Side-chain replacements in a nanobody against acylphosphatase

The target is acylphosphatase from Drosophilinae.

Target sequence: MATVHSCEFEVFGKVQGVYFRRHAEMKAKTLGLRGWCMNTADGTVKGYIEGPRTELNLMKEWLRTTGSPASNIVKAEFSEDQEKREYGFKNFHIRPDEPKAKNRRPPNKQNRFGKYESNP

Starting nanobody, numbered sequentially along its chain: EVQLVESGGGLVQPGGSLRLSCAASGFTLRILSMAWYRQAPGKGRELVAGIDNDGFTFYADSVKGRFTISRDNAKNTLYLQMNSLRPEDTAVYYCAARVATSGVGTMERHWGQGTLVTVSS

Every structure and binding outcome here comes from computation, and nothing has been measured.

The first candidate carries D52Q, which is predicted to lower binding sharply. In the starting design, Asp52 of the binder's CDR2 loop forms a salt bridge with target Lys27 and rests against target Leu58. Glutamine is longer and uncharged, and with it the nanobody cannot be placed reliably on the target, plausibly because the charge pairing is gone. The start remains the incumbent, the best design so far and the one on which each candidate is built.

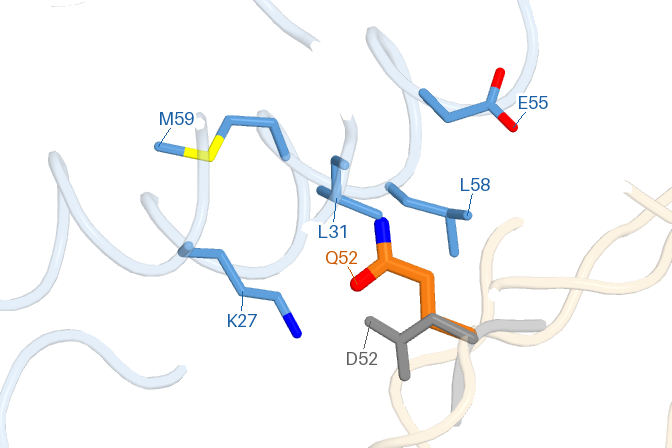
D52Q laid onto the incumbent's pose, with the old side chain gray, the new one orange, and target Lys27, Leu31, Glu55 and Leu58 blue. Dashes in these pictures mark polar contacts in a single prediction; only those that persist from model to model count as bonds in the text.

The CDR2 pair G50W/D52I makes the modelled binding far worse. Binder Gly50 only grazes target Thr54 and Leu58, so tryptophan adds a large ring where there may be little room, while isoleucine removes the charge that pairs with target Lys27. No dependable pose emerges, and either replacement could be responsible.

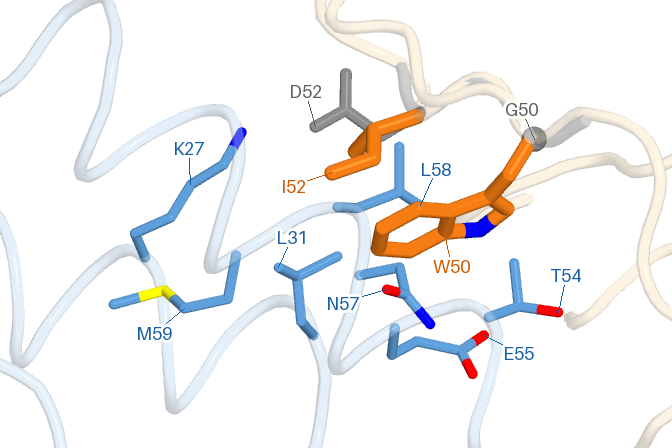
G50W/D52I overlaid on the incumbent's pose, near target Lys27, Thr54, Glu55 and Leu58.

F56S, also in CDR2, likely gives a much looser binder than the incumbent, according to the prediction. Binder Phe56 lies against Glu61, Trp62 and Thr66 on a helical stretch of the target. Serine is too small and polar to cover that surface as an aromatic ring does, which may explain why the candidate has no clear binding position.

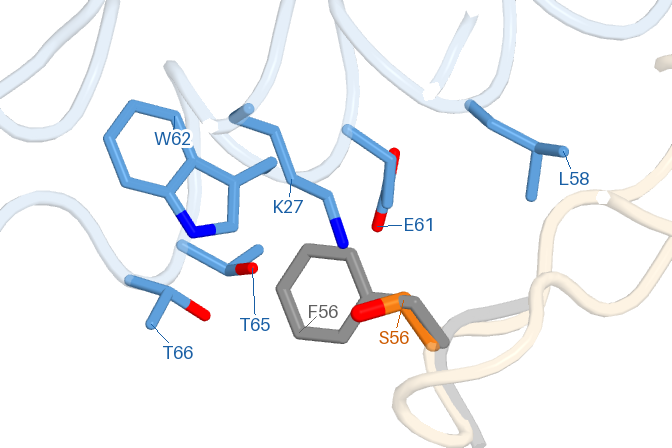
F56S laid onto the incumbent's pose, beside target Leu58, Glu61, Trp62 and Thr66.

Introducing F58T/R98H is expected to lower binding. Binder Phe58 in CDR2 leans on target Asn57, while Arg98 in CDR3 lies against target Pro52 and Glu55 and forms a salt bridge with the glutamate. Threonine gives up the ring, and histidine is shorter than arginine and mostly neutral. The resulting pose is uncertain, and the two effects cannot be separated.

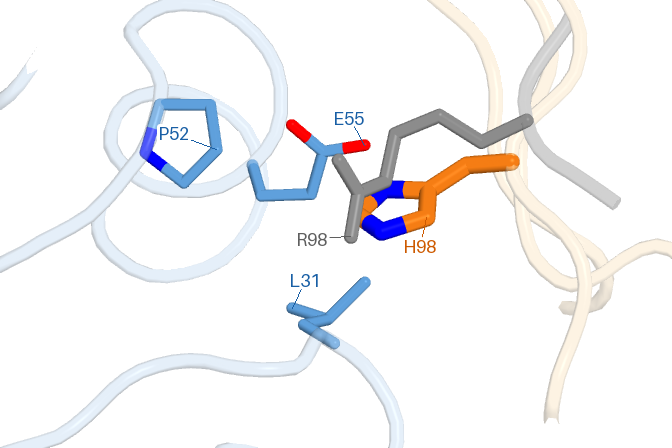
R98H with target Leu31, Pro52 and Glu55.

In CDR1, S33W makes the nanobody bind far worse in the prediction. Binder Ser33 forms a hydrogen bond with target Glu55, an arrangement that suits a small hydroxyl group next to a carboxylate. The candidate yields no trustworthy complex, suggesting that tryptophan's bulky ring does not fit so close to the target helix.

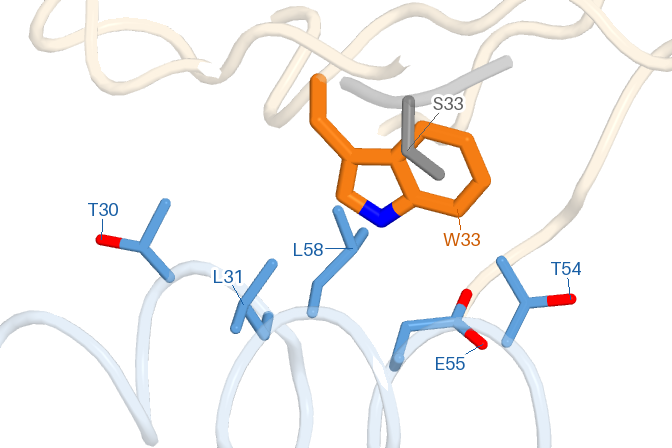
S33W among target Thr30, Leu31, Thr54, Glu55 and Leu58.

With S33E at the same position, the computed result is a much looser binder. The serine that bonds to target Glu55 becomes a longer, negatively charged side chain. Repulsion between the two glutamates is a reasonable explanation, although the pose is too uncertain to show it.

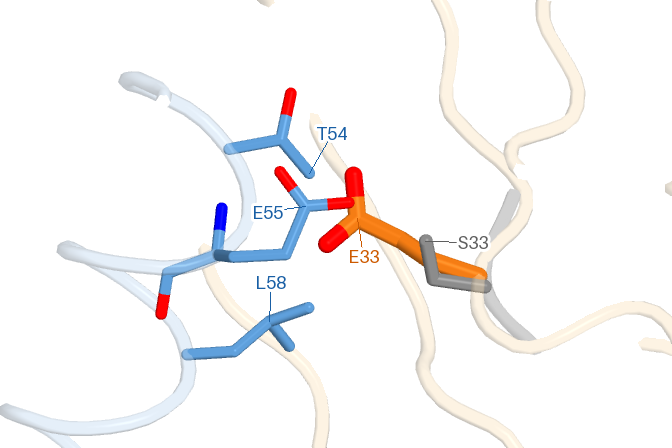
S33E superimposed on the incumbent's pose, with target Thr54, Glu55 and Leu58.

Introducing A35N in CDR1 is predicted to reduce binding greatly. The methyl group of binder Ala35 sits against target Thr54. Asparagine is larger and needs hydrogen-bond partners when buried, so it probably suits this close contact poorly. No reliable arrangement of the two proteins is found.

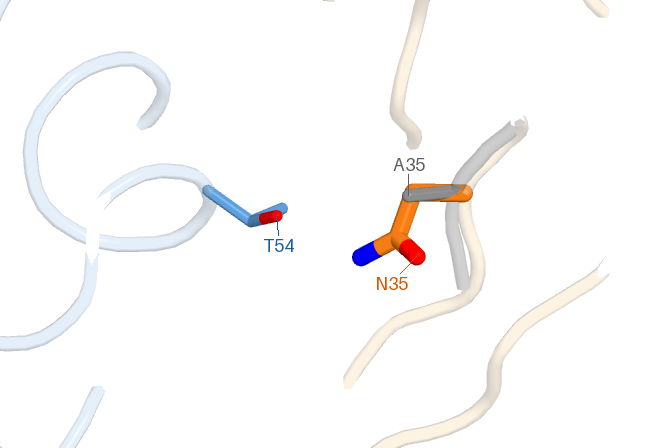
A35N laid onto the incumbent's pose, next to target Thr54.

F58W makes the modelled binding far worse. The replacement keeps an aromatic ring where binder Phe58 meets target Asn57, yet the nanobody no longer has a well-defined position. Aromatic character alone is apparently insufficient here, and the size and shape of the ring may matter too.

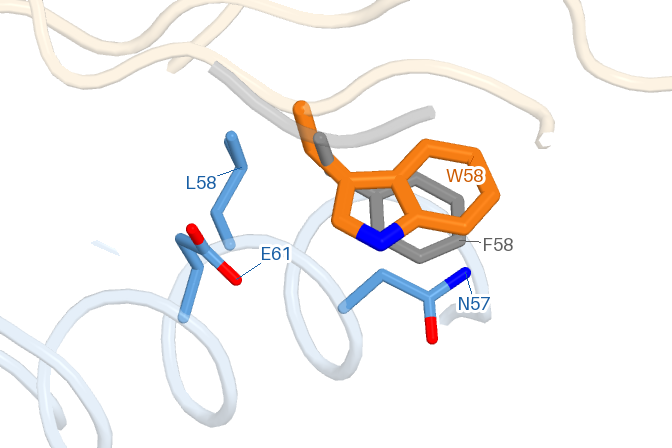
F58W with target Asn57, Leu58 and Glu61.

S33P/R109N is expected to give a much looser binder than the incumbent. Both original binder residues engage target Glu55, Ser33 through a hydrogen bond and Arg109, in CDR3, through a salt bridge. Proline has no hydroxyl and constrains the backbone, while asparagine has no charge. With no dependable pose and two changes at once, the loss cannot be assigned to either.

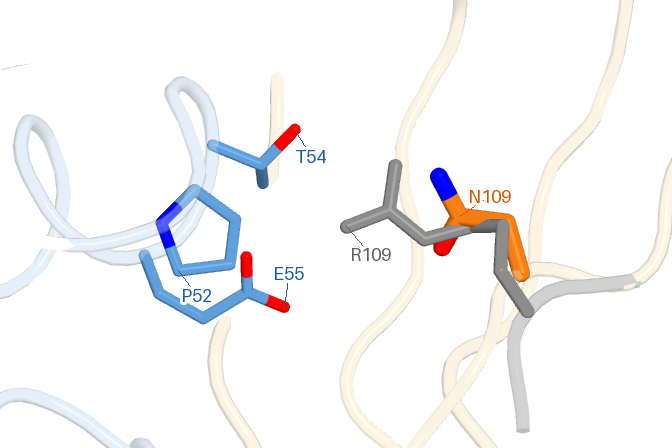
R109N overlaid on the incumbent's pose, near target Pro52, Thr54 and Glu55.

Introducing S33H/I51M lowers predicted binding by a wide margin. Histidine puts a ring in place of the small hydroxyl that bonds to target Glu55, and methionine replaces a CDR2 isoleucine that only brushes target Leu58. The complex is poorly defined. Crowding at binder position 33 would agree with S33W, but a contribution from Met51 cannot be excluded.

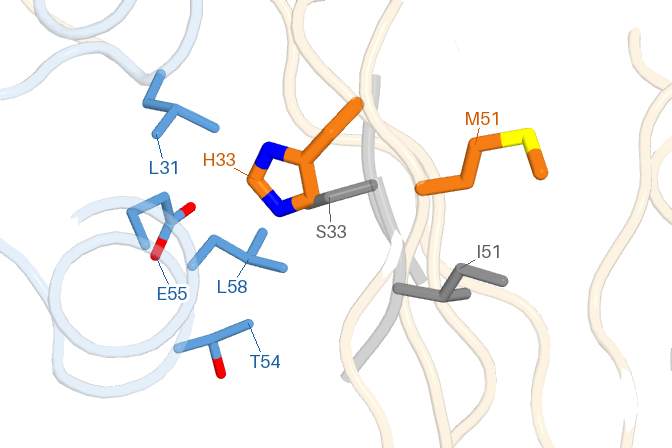
S33H/I51M with target Leu31, Thr54, Glu55 and Leu58.

F58G makes the computed binding far worse. Glycine removes the whole side chain that lies on target Asn57 and allows the binder's backbone more freedom. Lost surface contact, a floppier CDR2 or both could explain why no convincing pose appears.

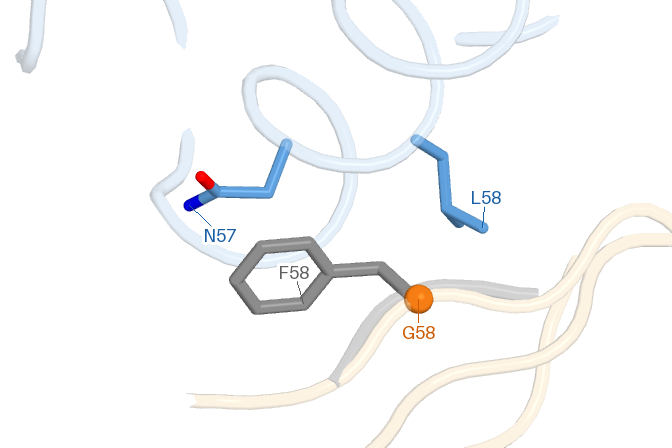
F58G laid onto the incumbent's pose, beside target Asn57 and Leu58.

A35M is predicted to yield a much looser binder. Methionine is nonpolar like the alanine that touches target Thr54, but considerably longer, and the candidate's placement is unreliable. Since polar asparagine and nonpolar methionine both fare badly, limited space is the likeliest constraint at binder position 35.

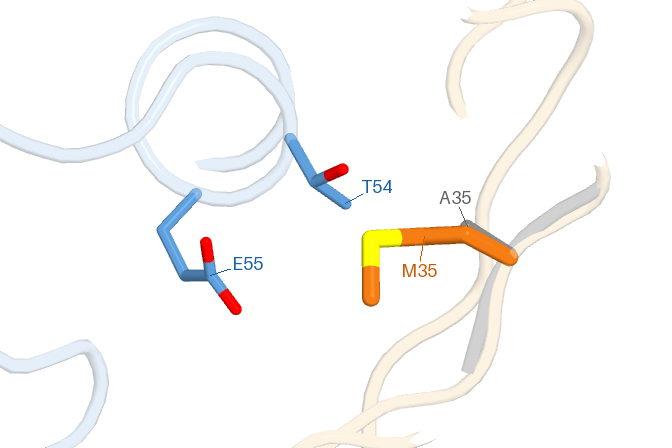
A35M superimposed on the incumbent's pose, with target Thr54 and Glu55.

Introducing R109K in CDR3 is predicted to raise binding greatly. Binder Arg109 forms a salt bridge with target Glu55, whereas Lys109 keeps the positive charge but makes no lasting contact with the target. The contacts do not explain the gain, though they do caution against assuming that every salt bridge is needed. This candidate becomes the incumbent, and R109K is carried forward.

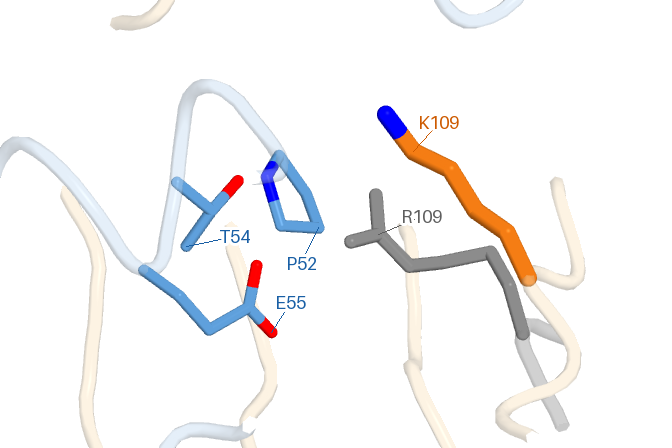
R109K with target Pro52, Thr54 and Glu55.

On this background, F58D makes the modelled binding far worse. In the new incumbent, binder Phe58 lies across target Asn57, Leu58 and Glu61. Aspartate removes the ring and brings a negative charge near Glu61, and no clear pose results. Together with the threonine, tryptophan and glycine candidates, this suggests that phenylalanine fits the patch particularly well.

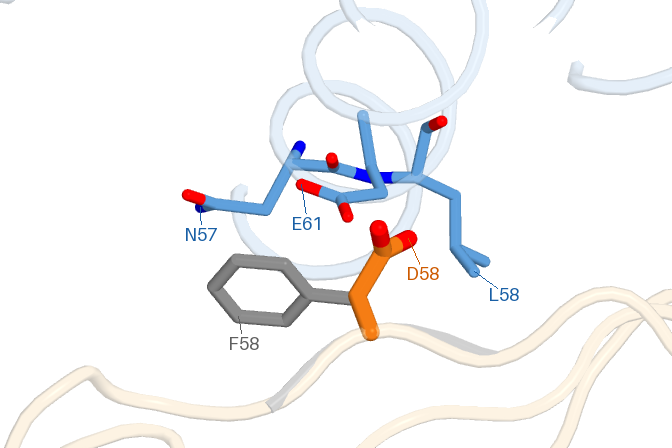
F58D laid onto the incumbent's pose, near target Asn57, Leu58 and Glu61.

S33T/V104R is expected to make a much tighter binder than the incumbent. Binder Thr33 keeps the hydrogen bond to target Glu55 and, with its extra methyl group, also nestles against target Glu55 and Leu58. Position 104 in CDR3 has no persistent target contact as either valine or arginine. The added packing is a plausible source of the gain, but neither replacement is tested alone. Both join R109K in the new incumbent.

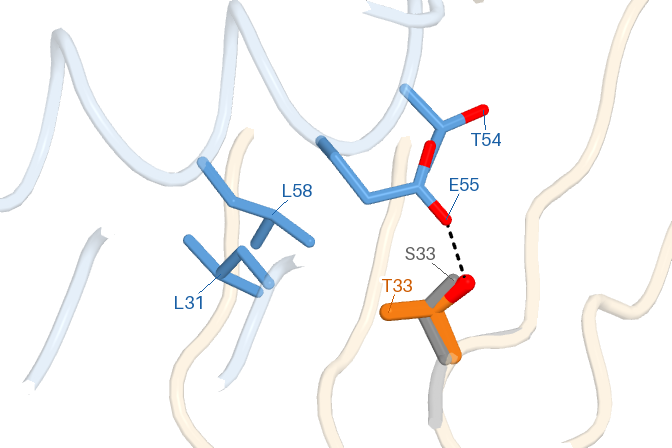
S33T with target Leu31, Thr54, Glu55 and Leu58.

Introducing D52S lowers the predicted binding. Binder Asp52 pairs with target Lys27, whereas Ser52 only skims target Lys27, Leu31 and Leu58. Nearby, binder Asp54 picks up a salt bridge to Lys27, a contact it also makes in the starting design. That may soften the loss, but the incumbent with Asp52 still ranks higher.

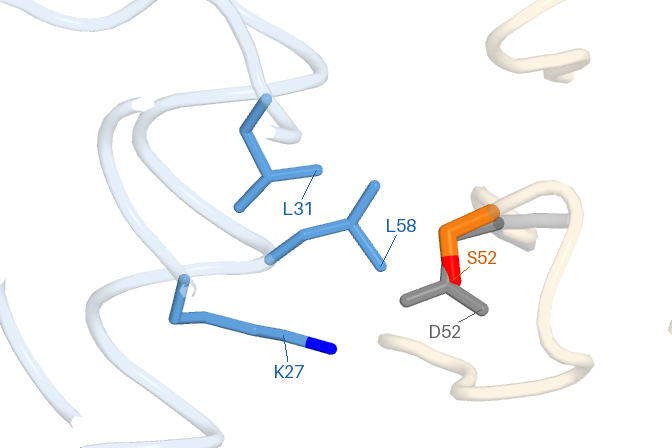
D52S with target Lys27, Leu31 and Leu58.

T33V makes the computed binding far worse. Valine has nearly the shape of threonine, with a methyl in place of the hydroxyl. Binder Val33 sits against target Thr54, Glu55 and Leu58, and binder Leu47 in the framework gains contact with Thr54, but the hydrogen bond to Glu55 disappears. Because packing survives, this comparison points to the hydroxyl as the important feature.

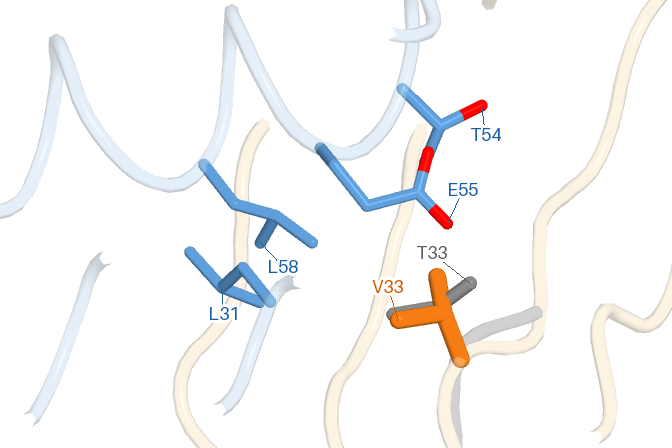
T33V with target Leu31, Thr54, Glu55 and Leu58.

T33R/M107H is predicted to give a much looser binder. Arginine could in principle pair with target Glu55, but it is probably too long for the space where binder Thr33 meets target Glu55 and Leu58. Met107 in CDR3 has only glancing contact with target Leu31 and Gly32. The candidate has no reliable pose, and the share of each replacement is unknown.

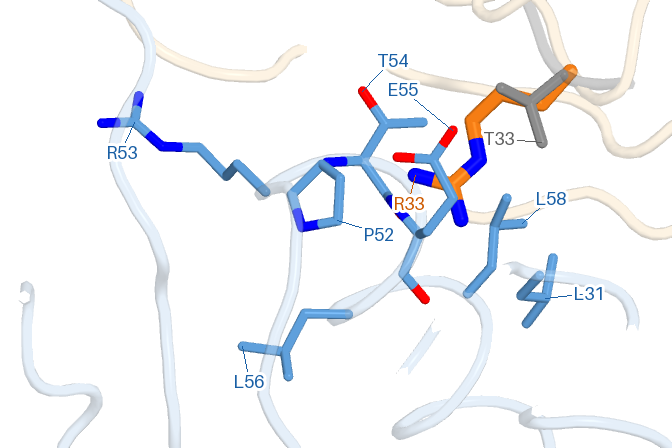
T33R overlaid on the incumbent's pose, among target residues including Leu31, Thr54, Glu55 and Leu58.

The best design overall is S33T/V104R/R109K, which has a confidently modelled interface and is predicted to bind far better than the start.

Its sequence is: EVQLVESGGGLVQPGGSLRLSCAASGFTLRILTMAWYRQAPGKGRELVAGIDNDGFTFYADSVKGRFTISRDNAKNTLYLQMNSLRPEDTAVYYCAARVATSGRGTMEKHWGQGTLVTVSS

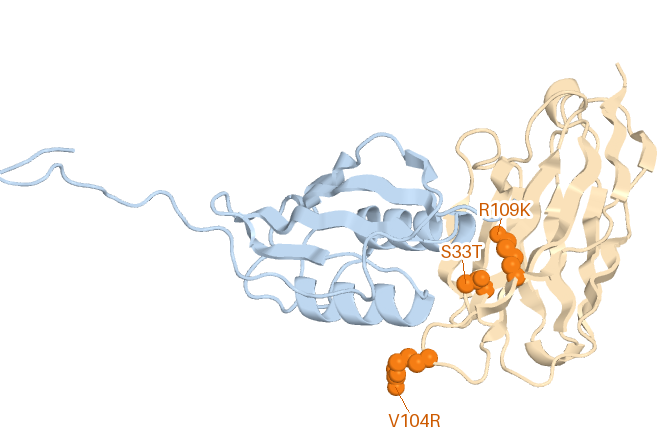
The whole final complex, with the target pale blue, the binder pale orange and the side chains of S33T/V104R/R109K as orange spheres.

The predictions favor a binder that covers the target's helical surface from Arg53 to Trp62 and supplies partners for its Glu55 and Lys27. At binder position 33 they favor a small side chain with a hydroxyl, threonine in the best design, which bonds to target Glu55 and touches Leu58. Binder Arg98 offers Glu55 a positive charge and lies against target Pro52, although it is never replaced alone. A short acidic side chain, binder Asp52, suits target Lys27.

Around these polar contacts, the favored packing comes from binder Phe56, against target Leu58, Glu61 and Trp62, and binder Phe58, against target Asn57, Leu58 and Glu61. Binder position 35 does best as a small alanine facing target Thr54. The binder's framework contributes through residues that are not varied: Tyr37 touches target Arg53 and hydrogen-bonds to Thr54, Arg45 makes a backbone hydrogen bond with Arg53, and Leu47 rests on Arg53 and Asn57. In CDR3, lysine is favored over arginine at 109 and Arg104 is retained, though neither holds a steady target contact.

The predictions argue against bulk at binder positions 33 and 35, losing the hydroxyl at 33, neutralizing Asp52, shrinking Phe56 to serine, and exchanging Phe58 for a smaller, acidic or larger side chain.